Designing a nanobody against an anti-sigma factor antagonist

The target is an anti-sigma factor antagonist from Rhodospirillales.

Target sequence: MEIREEKVEGATILVPVTRVDSATAKAFEARVLQVVNSGVARIVLDFAEMDYISSAGLRVVLVGAKMTRAPRKFVLCGMKPHIREVFDVSGFAKILAIFPDRAGALSA

Starting nanobody, numbered sequentially along the chain: EVQLVESGGGLVQPGGSLRLSCAASGFTEDFLAESWVRQAPGKGLEWVATIRVFLDKKDYVDSVKGRFTISRDNAKKSLYLQMNSLRAEDTAVYYCAKRVFSSGGTYTDYRGQGTLVTVSS

Computed backbone of the complex, before any changes:
């Protein structure tokens, strides 16, 4: 599974590529938790390159968000409409910050 | 090959109780949301209750709040509706509905065949 990582001032951006499914969810989780455990103030998951997310992928996002305690931020951005719909139906969009793009995610 | 099968309907007097069950089989993907909907004779479908699975958040239509309880058993893949203080207007066919992860990157909605609840003297 390809996951791009970009470090900027005060934040780490993770860009999972193509899909998170049952075969790739462990690798995705390991990377998300690695960044959470790094202590960085802001974690951004940028879904601009994601075409598919499974239940396992959604659980990784929930775990990462729950382990990122205030005042640190765990924010999402860049979702294609069909990916955003999964977050809406699950009720997840009501509890986490989701932005159209990185600019919003980095400034919030 | 996937199936949702409702059970537990029947004839009950006003003020009585029933517990509806929905057994799921053949599903390989997890559920996003699980719901009960109902259709009274000659009427359209009415949403009754939903659980949003990842948040375990329950929501009900106002007319059943305090009388109906939605629940699920994760191990059995079963959905339940406990119906107390039943009224004549609760007479309907009750359907189990589930939103299930799809390999196409969103979800597919499934609905069972329904179970009839009749509340009458």
């Amino acid at each position: 599974m390809e996951i791009r990582e970009e470090k900027v001032e005060g934040a780490t951006i993770l860009v999972p590529v193509t899909r998170v499914d049952s075969a790739t969810a462990k690798a995705f989780e390991a990377r998300v938790l690695q960044v959470v455990n790094s202590g960085v103030a802001r974690i951004v998951l940028d879904f601009a390159e994601m075409d598919y997310i499974s239940s396992a992928g959604l659980r990784v996002v929930l775990v990462g968000a729950k382990m990122t305690r205030a005042p640190r931020k765990f924010v999402l951005c860049g979702m294609k409409p069909h990916i955003r719909e999964v977050f809406d139906v699950s009720g997840f969009a009501k509890i986490l910050a989701i932005f159209p793009d990185r600019a919003g995610a980095l400034s919030a | 090959e996937v199936q949702l099968v409702e059970s537990g309907g029947g004839l009950v007097q006003p003020g009585g109780s029933l517990r509806l069950s929905c057994a799921a089989s053949g599903f390989t993907e997890d559920f996003l949301a699980e719901s009960w909907v109902r259709q009274a004779p000659g009427k359209g479908l009415e949403w009754v209750a939903t659980i949003r699975v990842f948040l375990d958040k329950k929501d009900y239509v106002d007319s059943v709040k305090g009388r109906f309880t939605i629940s699920r058993d994760n191990a059995k893949k079963s959905l339940y509706l406990q119906m107390n203080s039943l009224r004549a207007e609760d007479t309907a066919v009750y359907y189990c509905a589930k939103r299930v992860f799809s390999s196409g990157g969103t979800y597919t909605d499934y609905r069972g065949q329904g179970t009839l609840v009749t509340v009458s003297s």

All structures and changes in binding described here are computed predictions, not laboratory measurements.

Step 1. F101N+G105F, both in CDR3, is predicted to destabilize the complex severely. Binder Phe101 lies against target Ser54, Ser55, Leu58 and Val86, while Gly105 grazes target Tyr52, His82 and Val86. The variant cannot be placed reliably. Lost hydrophobic contact, added bulk or both may be responsible.

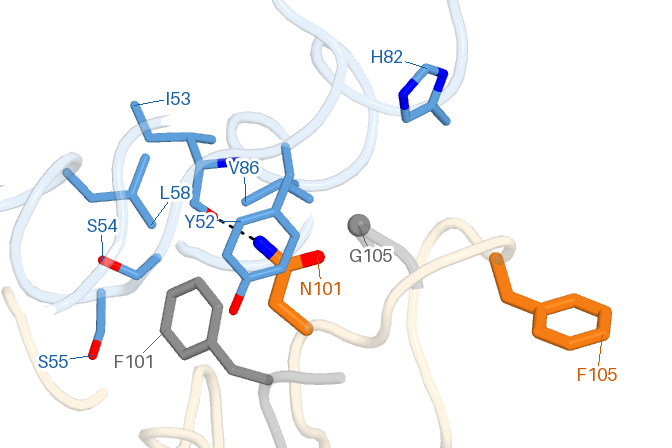
F101N+G105F near target Tyr52, Leu58, His82 and Val86, with old side chains gray, new ones orange and target residues blue. In every panel, a dashed line is a polar contact in that particular model; the text counts only contacts that most of the models share.

Step 2. G105Y alone is predicted to impair binding greatly. The glycine's light contacts give way to an uncertain binding mode, suggesting that CDR3 either lacks room for a ring here or needs glycine's backbone flexibility.

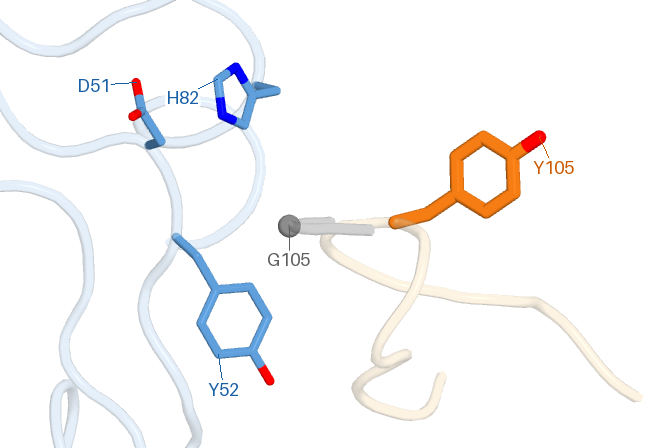
G105Y overlaid on the parent's pose, near target Asp51, Tyr52 and His82.

Step 3. A large loss of binding is predicted for the CDR2 pair R52N+F54Y. Binder Arg52 rests on target Ser90, close to the like charge of Lys94, and binder Phe54 meets target Ser55, Leu58 and Arg59. The variant has no dependable pose, so the shorter side chain at 52 and the added hydroxyl at 54 both remain suspects.

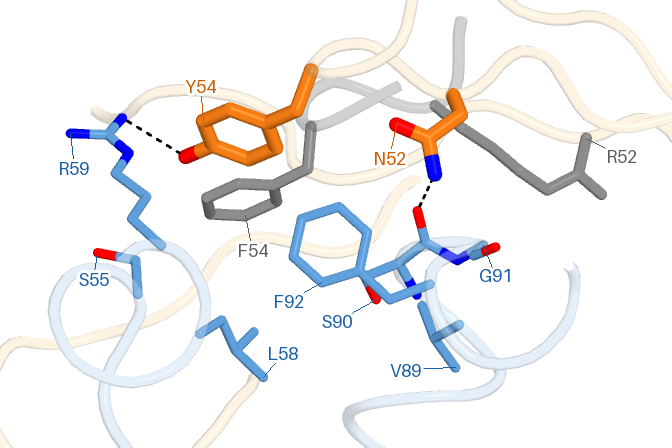
R52N+F54Y beside target Ser55, Leu58, Arg59 and Ser90.

Step 4. F54E+G105I is predicted to destabilize the complex sharply, leaving its geometry unclear. A carboxylate is probably a poor substitute for a ring beside target Leu58, although replacing binder Gly105 could also account for the result.

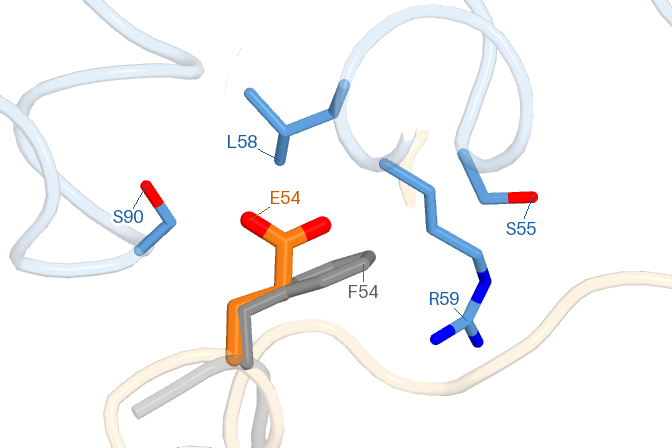
F54E overlaid on the parent's pose, near target Ser55, Leu58 and Arg59.

Step 5. F54L is predicted to improve binding, and the variant becomes the parent sequence. Leucine keeps the ring's contacts with target Ser55, Leu58 and Arg59 and adds Phe92. Elsewhere, binder Leu32 gains target Ser90, while binder Phe101 loses target Val86. A smaller, branched hydrophobic side chain seems to fit better against these helical residues.

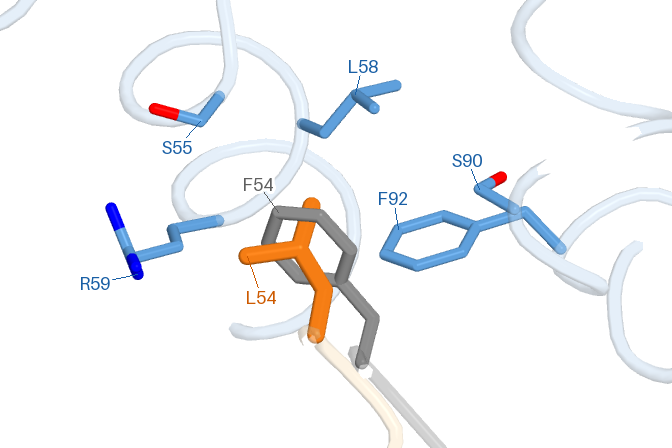
F54L among target Ser55, Leu58, Arg59 and Phe92.

Step 6. L55V, at the next CDR2 position, is predicted to impair binding severely. Binder Leu55 sits against target Gly91, Phe92 and Ile95, whereas the valine variant finds no convincing placement. Valine is also hydrophobic, but may be too short to fill this patch.

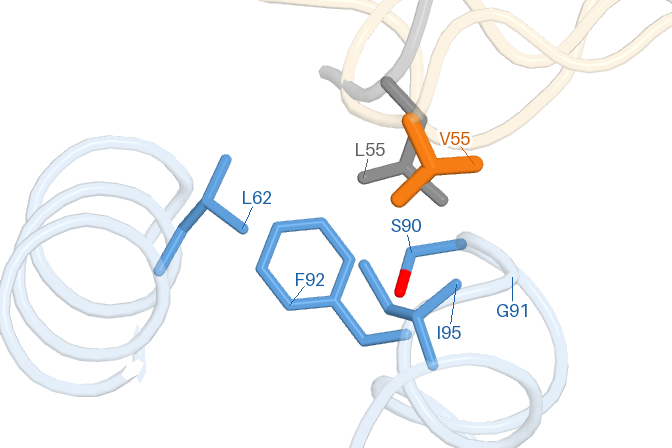
L55V facing target Gly91, Phe92 and Ile95.

Step 7. With L55R+F101D, the complex is predicted to be far less stable, and no new contacts can be trusted. Both replacements put charge against nonpolar surface, at target Phe92 and Ile95 for the first and Leu58 for the second. The cost of burying either charge is a plausible cause.

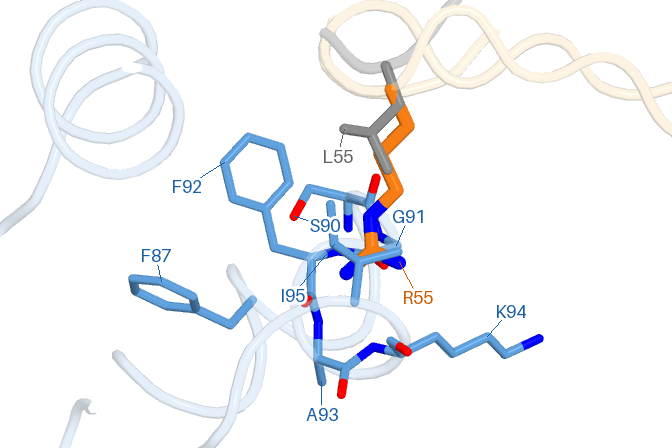
L55R overlaid on the parent's pose, near target Phe92, Lys94 and Ile95.

Step 8. D30Q+L54W is predicted to destabilize the complex greatly. In CDR1, Asp30 hydrogen-bonds to target Ser55, which binder Leu54 also touches. The variant's orientation is unresolved. Glutamine might disturb that bond, or tryptophan might overfill the space that leucine occupies.

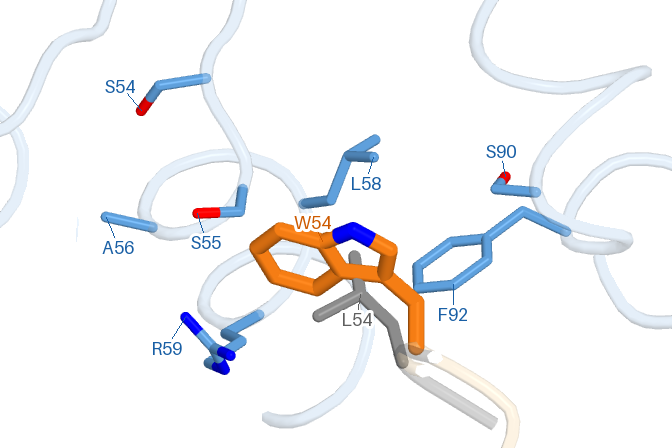
L54W overlaid on the parent's pose, near target Ser55, Leu58, Arg59 and Phe92.

Step 9. R52Y+G104S is predicted to stabilize the complex, and both replacements enter the parent sequence. Binder Tyr52 keeps arginine's contact with target Ser90, adds Gly91 and hydrogen-bonds to Lys94. That lysine also gains a salt bridge with binder Asp59, perhaps because a competing positive charge is gone. In CDR3, neither Gly104 nor Ser104 makes a persistent contact, so the contacts point toward position 52, although neither replacement is tested alone.

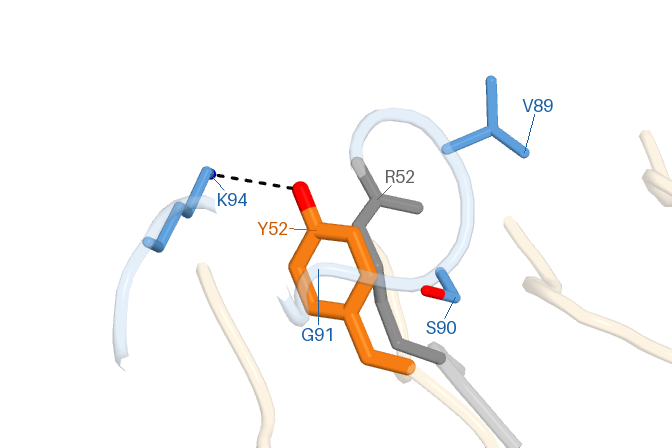
R52Y beside target Ser90, Gly91 and Lys94.

Step 10. E29D is predicted to leave binding essentially unchanged and is not retained. Neither acidic side chain engages the target consistently from this CDR1 position, which probably explains the indifference.

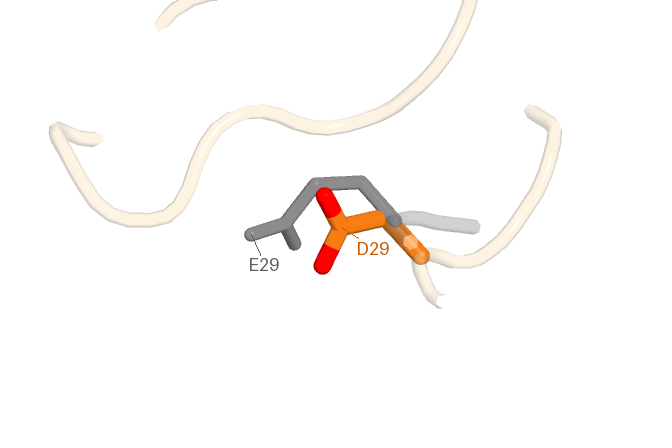
E29D, with no target residue close enough to draw.

Step 11. Little change in stability is predicted for Y107L, so the parent sequence stands. At this CDR3 position, leucine covers target Glu85 and Val89 as tyrosine does, suggesting that the ring is dispensable. Binder Phe101 meanwhile trades target Ser54, Ser55 and Leu58 for Tyr52 and Val86.

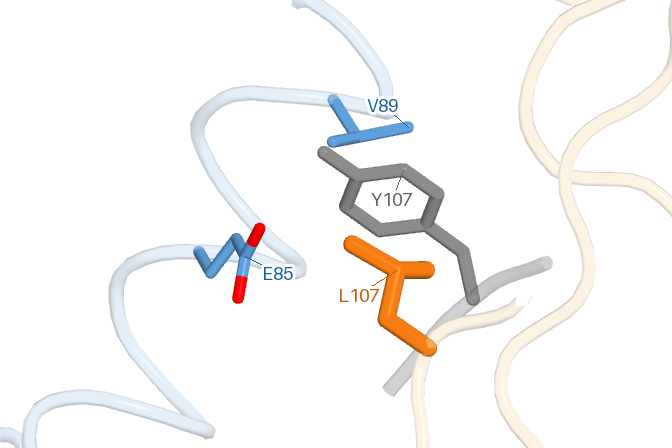
Y107L against target Glu85 and Val89.

Step 12. L55N+S104P is predicted to impair binding greatly, and yields no clear pose. Binder Leu55 now contacts target Leu62 as well as Gly91, Phe92 and Ile95, a nonpolar setting that probably disfavors an amide. Binder Ser104 has no lasting contact, but proline there could distort CDR3.

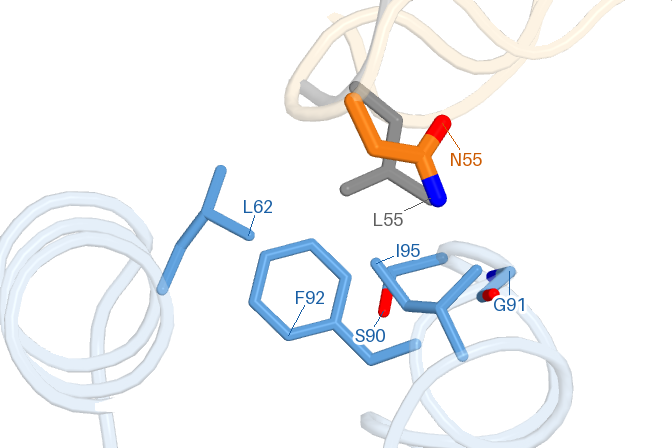
L55N near target Leu62, Phe92 and Ile95.

Step 13. For R99M+G105V, both in CDR3, the prediction is a much less stable complex. Binder Arg99 leans on target Val89, and Gly105 skims target Tyr52, His82 and Val86; the variant's contacts cannot be assigned. The result is consistent with a need for glycine at 105, though the loss of arginine may contribute.

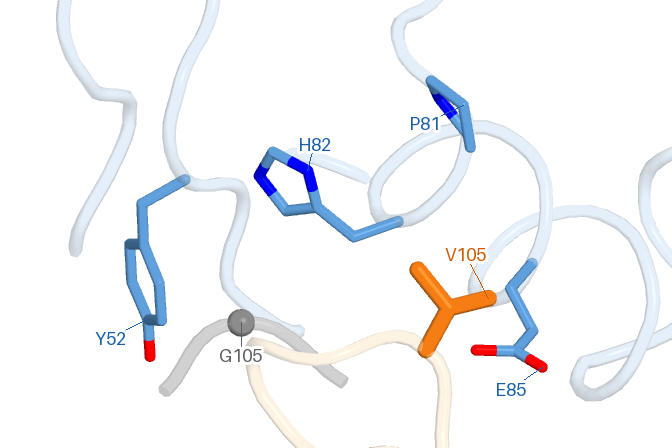
G105V overlaid on the parent's pose, near target Tyr52, His82 and Glu85.

Step 14. L55I is predicted neither to improve nor to impair binding appreciably, and leucine stays. Isoleucine loses target Leu62 but holds Gly91, Phe92 and Ile95. Binder Tyr52 gives up its hydrogen bond to target Lys94 and instead rests against it, as does binder Lys57. Since isoleucine is tolerated and valine is not, hydrophobic volume appears to matter more than branching.

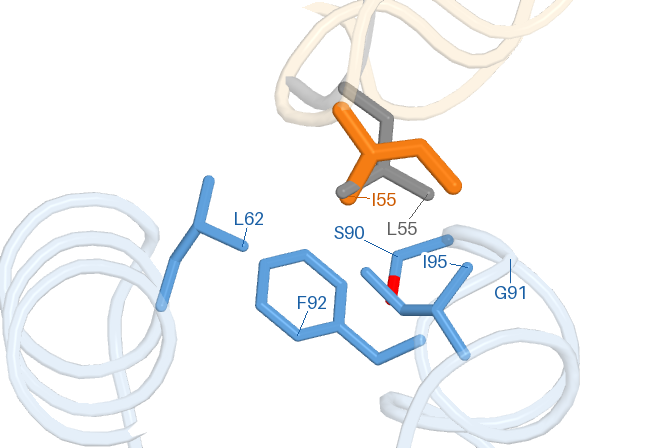
L55I near target Leu62, Gly91, Phe92 and Ile95.

Step 15. L55Y+T106F is predicted to destabilize the complex severely, with no well-defined arrangement remaining. Tyrosine may be too large for leucine's place beside target Phe92 and Ile95. Alternatively, phenylalanine may crowd target His82, which Thr106 of CDR3 contacts in the parent sequence.

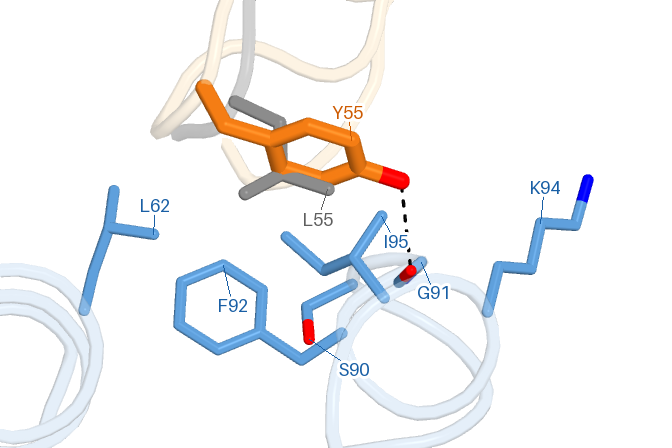
L55Y near target Leu62, Phe92, Lys94 and Ile95.

Step 16. Predicted binding falls steeply with Y52G+Y107I, and the nanobody's placement becomes uncertain. Glycine removes the side chain that covers target Ser90 and Gly91 and bonds to Lys94. This seems the likelier cause, since binder position 107 accepts leucine against target Glu85 and Val89, but isoleucine there is not tested alone.

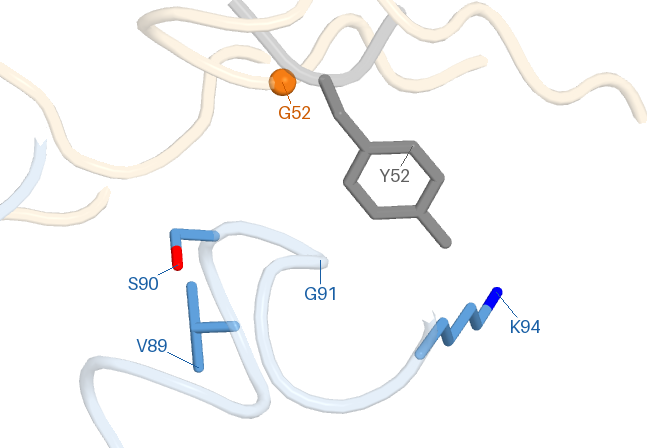
Y52G beside target Ser90, Gly91 and Lys94.

Step 17. F101L+S103P is predicted to improve binding, and both CDR3 replacements are kept. Where Phe101 meets target Ser54, Ser55 and Leu58, Leu101 meets target Tyr52, Ser54 and Val86. Binder residue 103 only brushes target Tyr52, before and after. Leucine may fit this surface better, and proline may stiffen the loop, but their contributions cannot be separated.

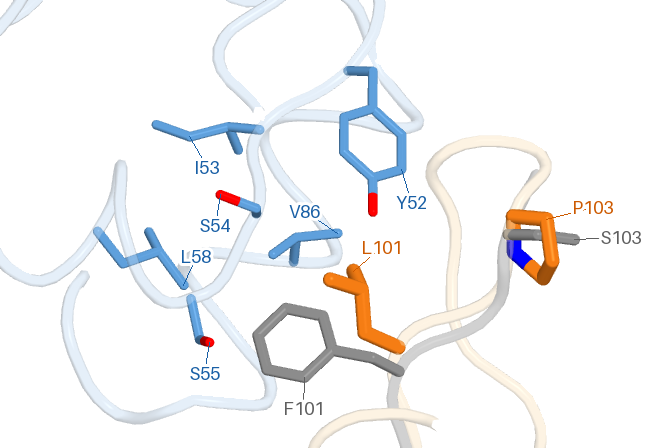
F101L+S103P near target Tyr52, Ser54, Leu58 and Val86.

The best design overall carries R52Y+F54L+F101L+S103P+G104S. It is predicted to bind far better than the starting nanobody, and its interface is modelled with confidence.

Final sequence: EVQLVESGGGLVQPGGSLRLSCAASGFTEDFLAESWVRQAPGKGLEWVATIYVLLDKKDYVDSVKGRFTISRDNAKKSLYLQMNSLRAEDTAVYYCAKRVLSPSGTYTDYRGQGTLVTVSS

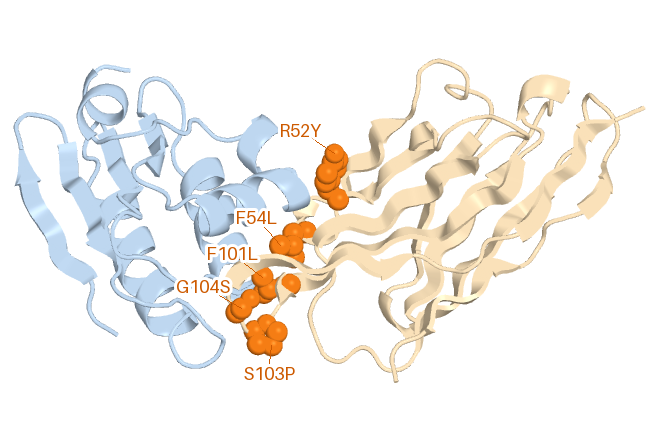
The final complex, with the target pale blue, the binder pale orange and side chains that differ from the start as orange spheres.

Against this target, the predictions favor an interface built around medium-sized hydrophobic side chains in CDR2. Leucine at binder position 54 and leucine or isoleucine at 55 cover the target's Leu58, Phe92 and Ile95. Beside them, binder Tyr52 lies over target Val89, Ser90 and Gly91, and joins binder Asp59 in supplying polar partners for target Lys94.

Around this core, binder Asp30 hydrogen-bonds to target Ser55, and binder Leu32, Arg99 and Tyr107 gather at target Val89, with leucine serving about as well at 107. In CDR3, the predictions favor Leu101 against target Tyr52 and Val86, in combination with binder Pro103, and favor keeping Gly105.

The clearest choices to avoid are valine at binder position 55 and tyrosine at 105, each predicted to be very damaging alone. Charged, polar or larger aromatic side chains at 54 and 55, asparagine or glycine at 52, asparagine or aspartate at 101, and other bulky residues at 105 also appear unfavorable, although that evidence comes only from paired replacements.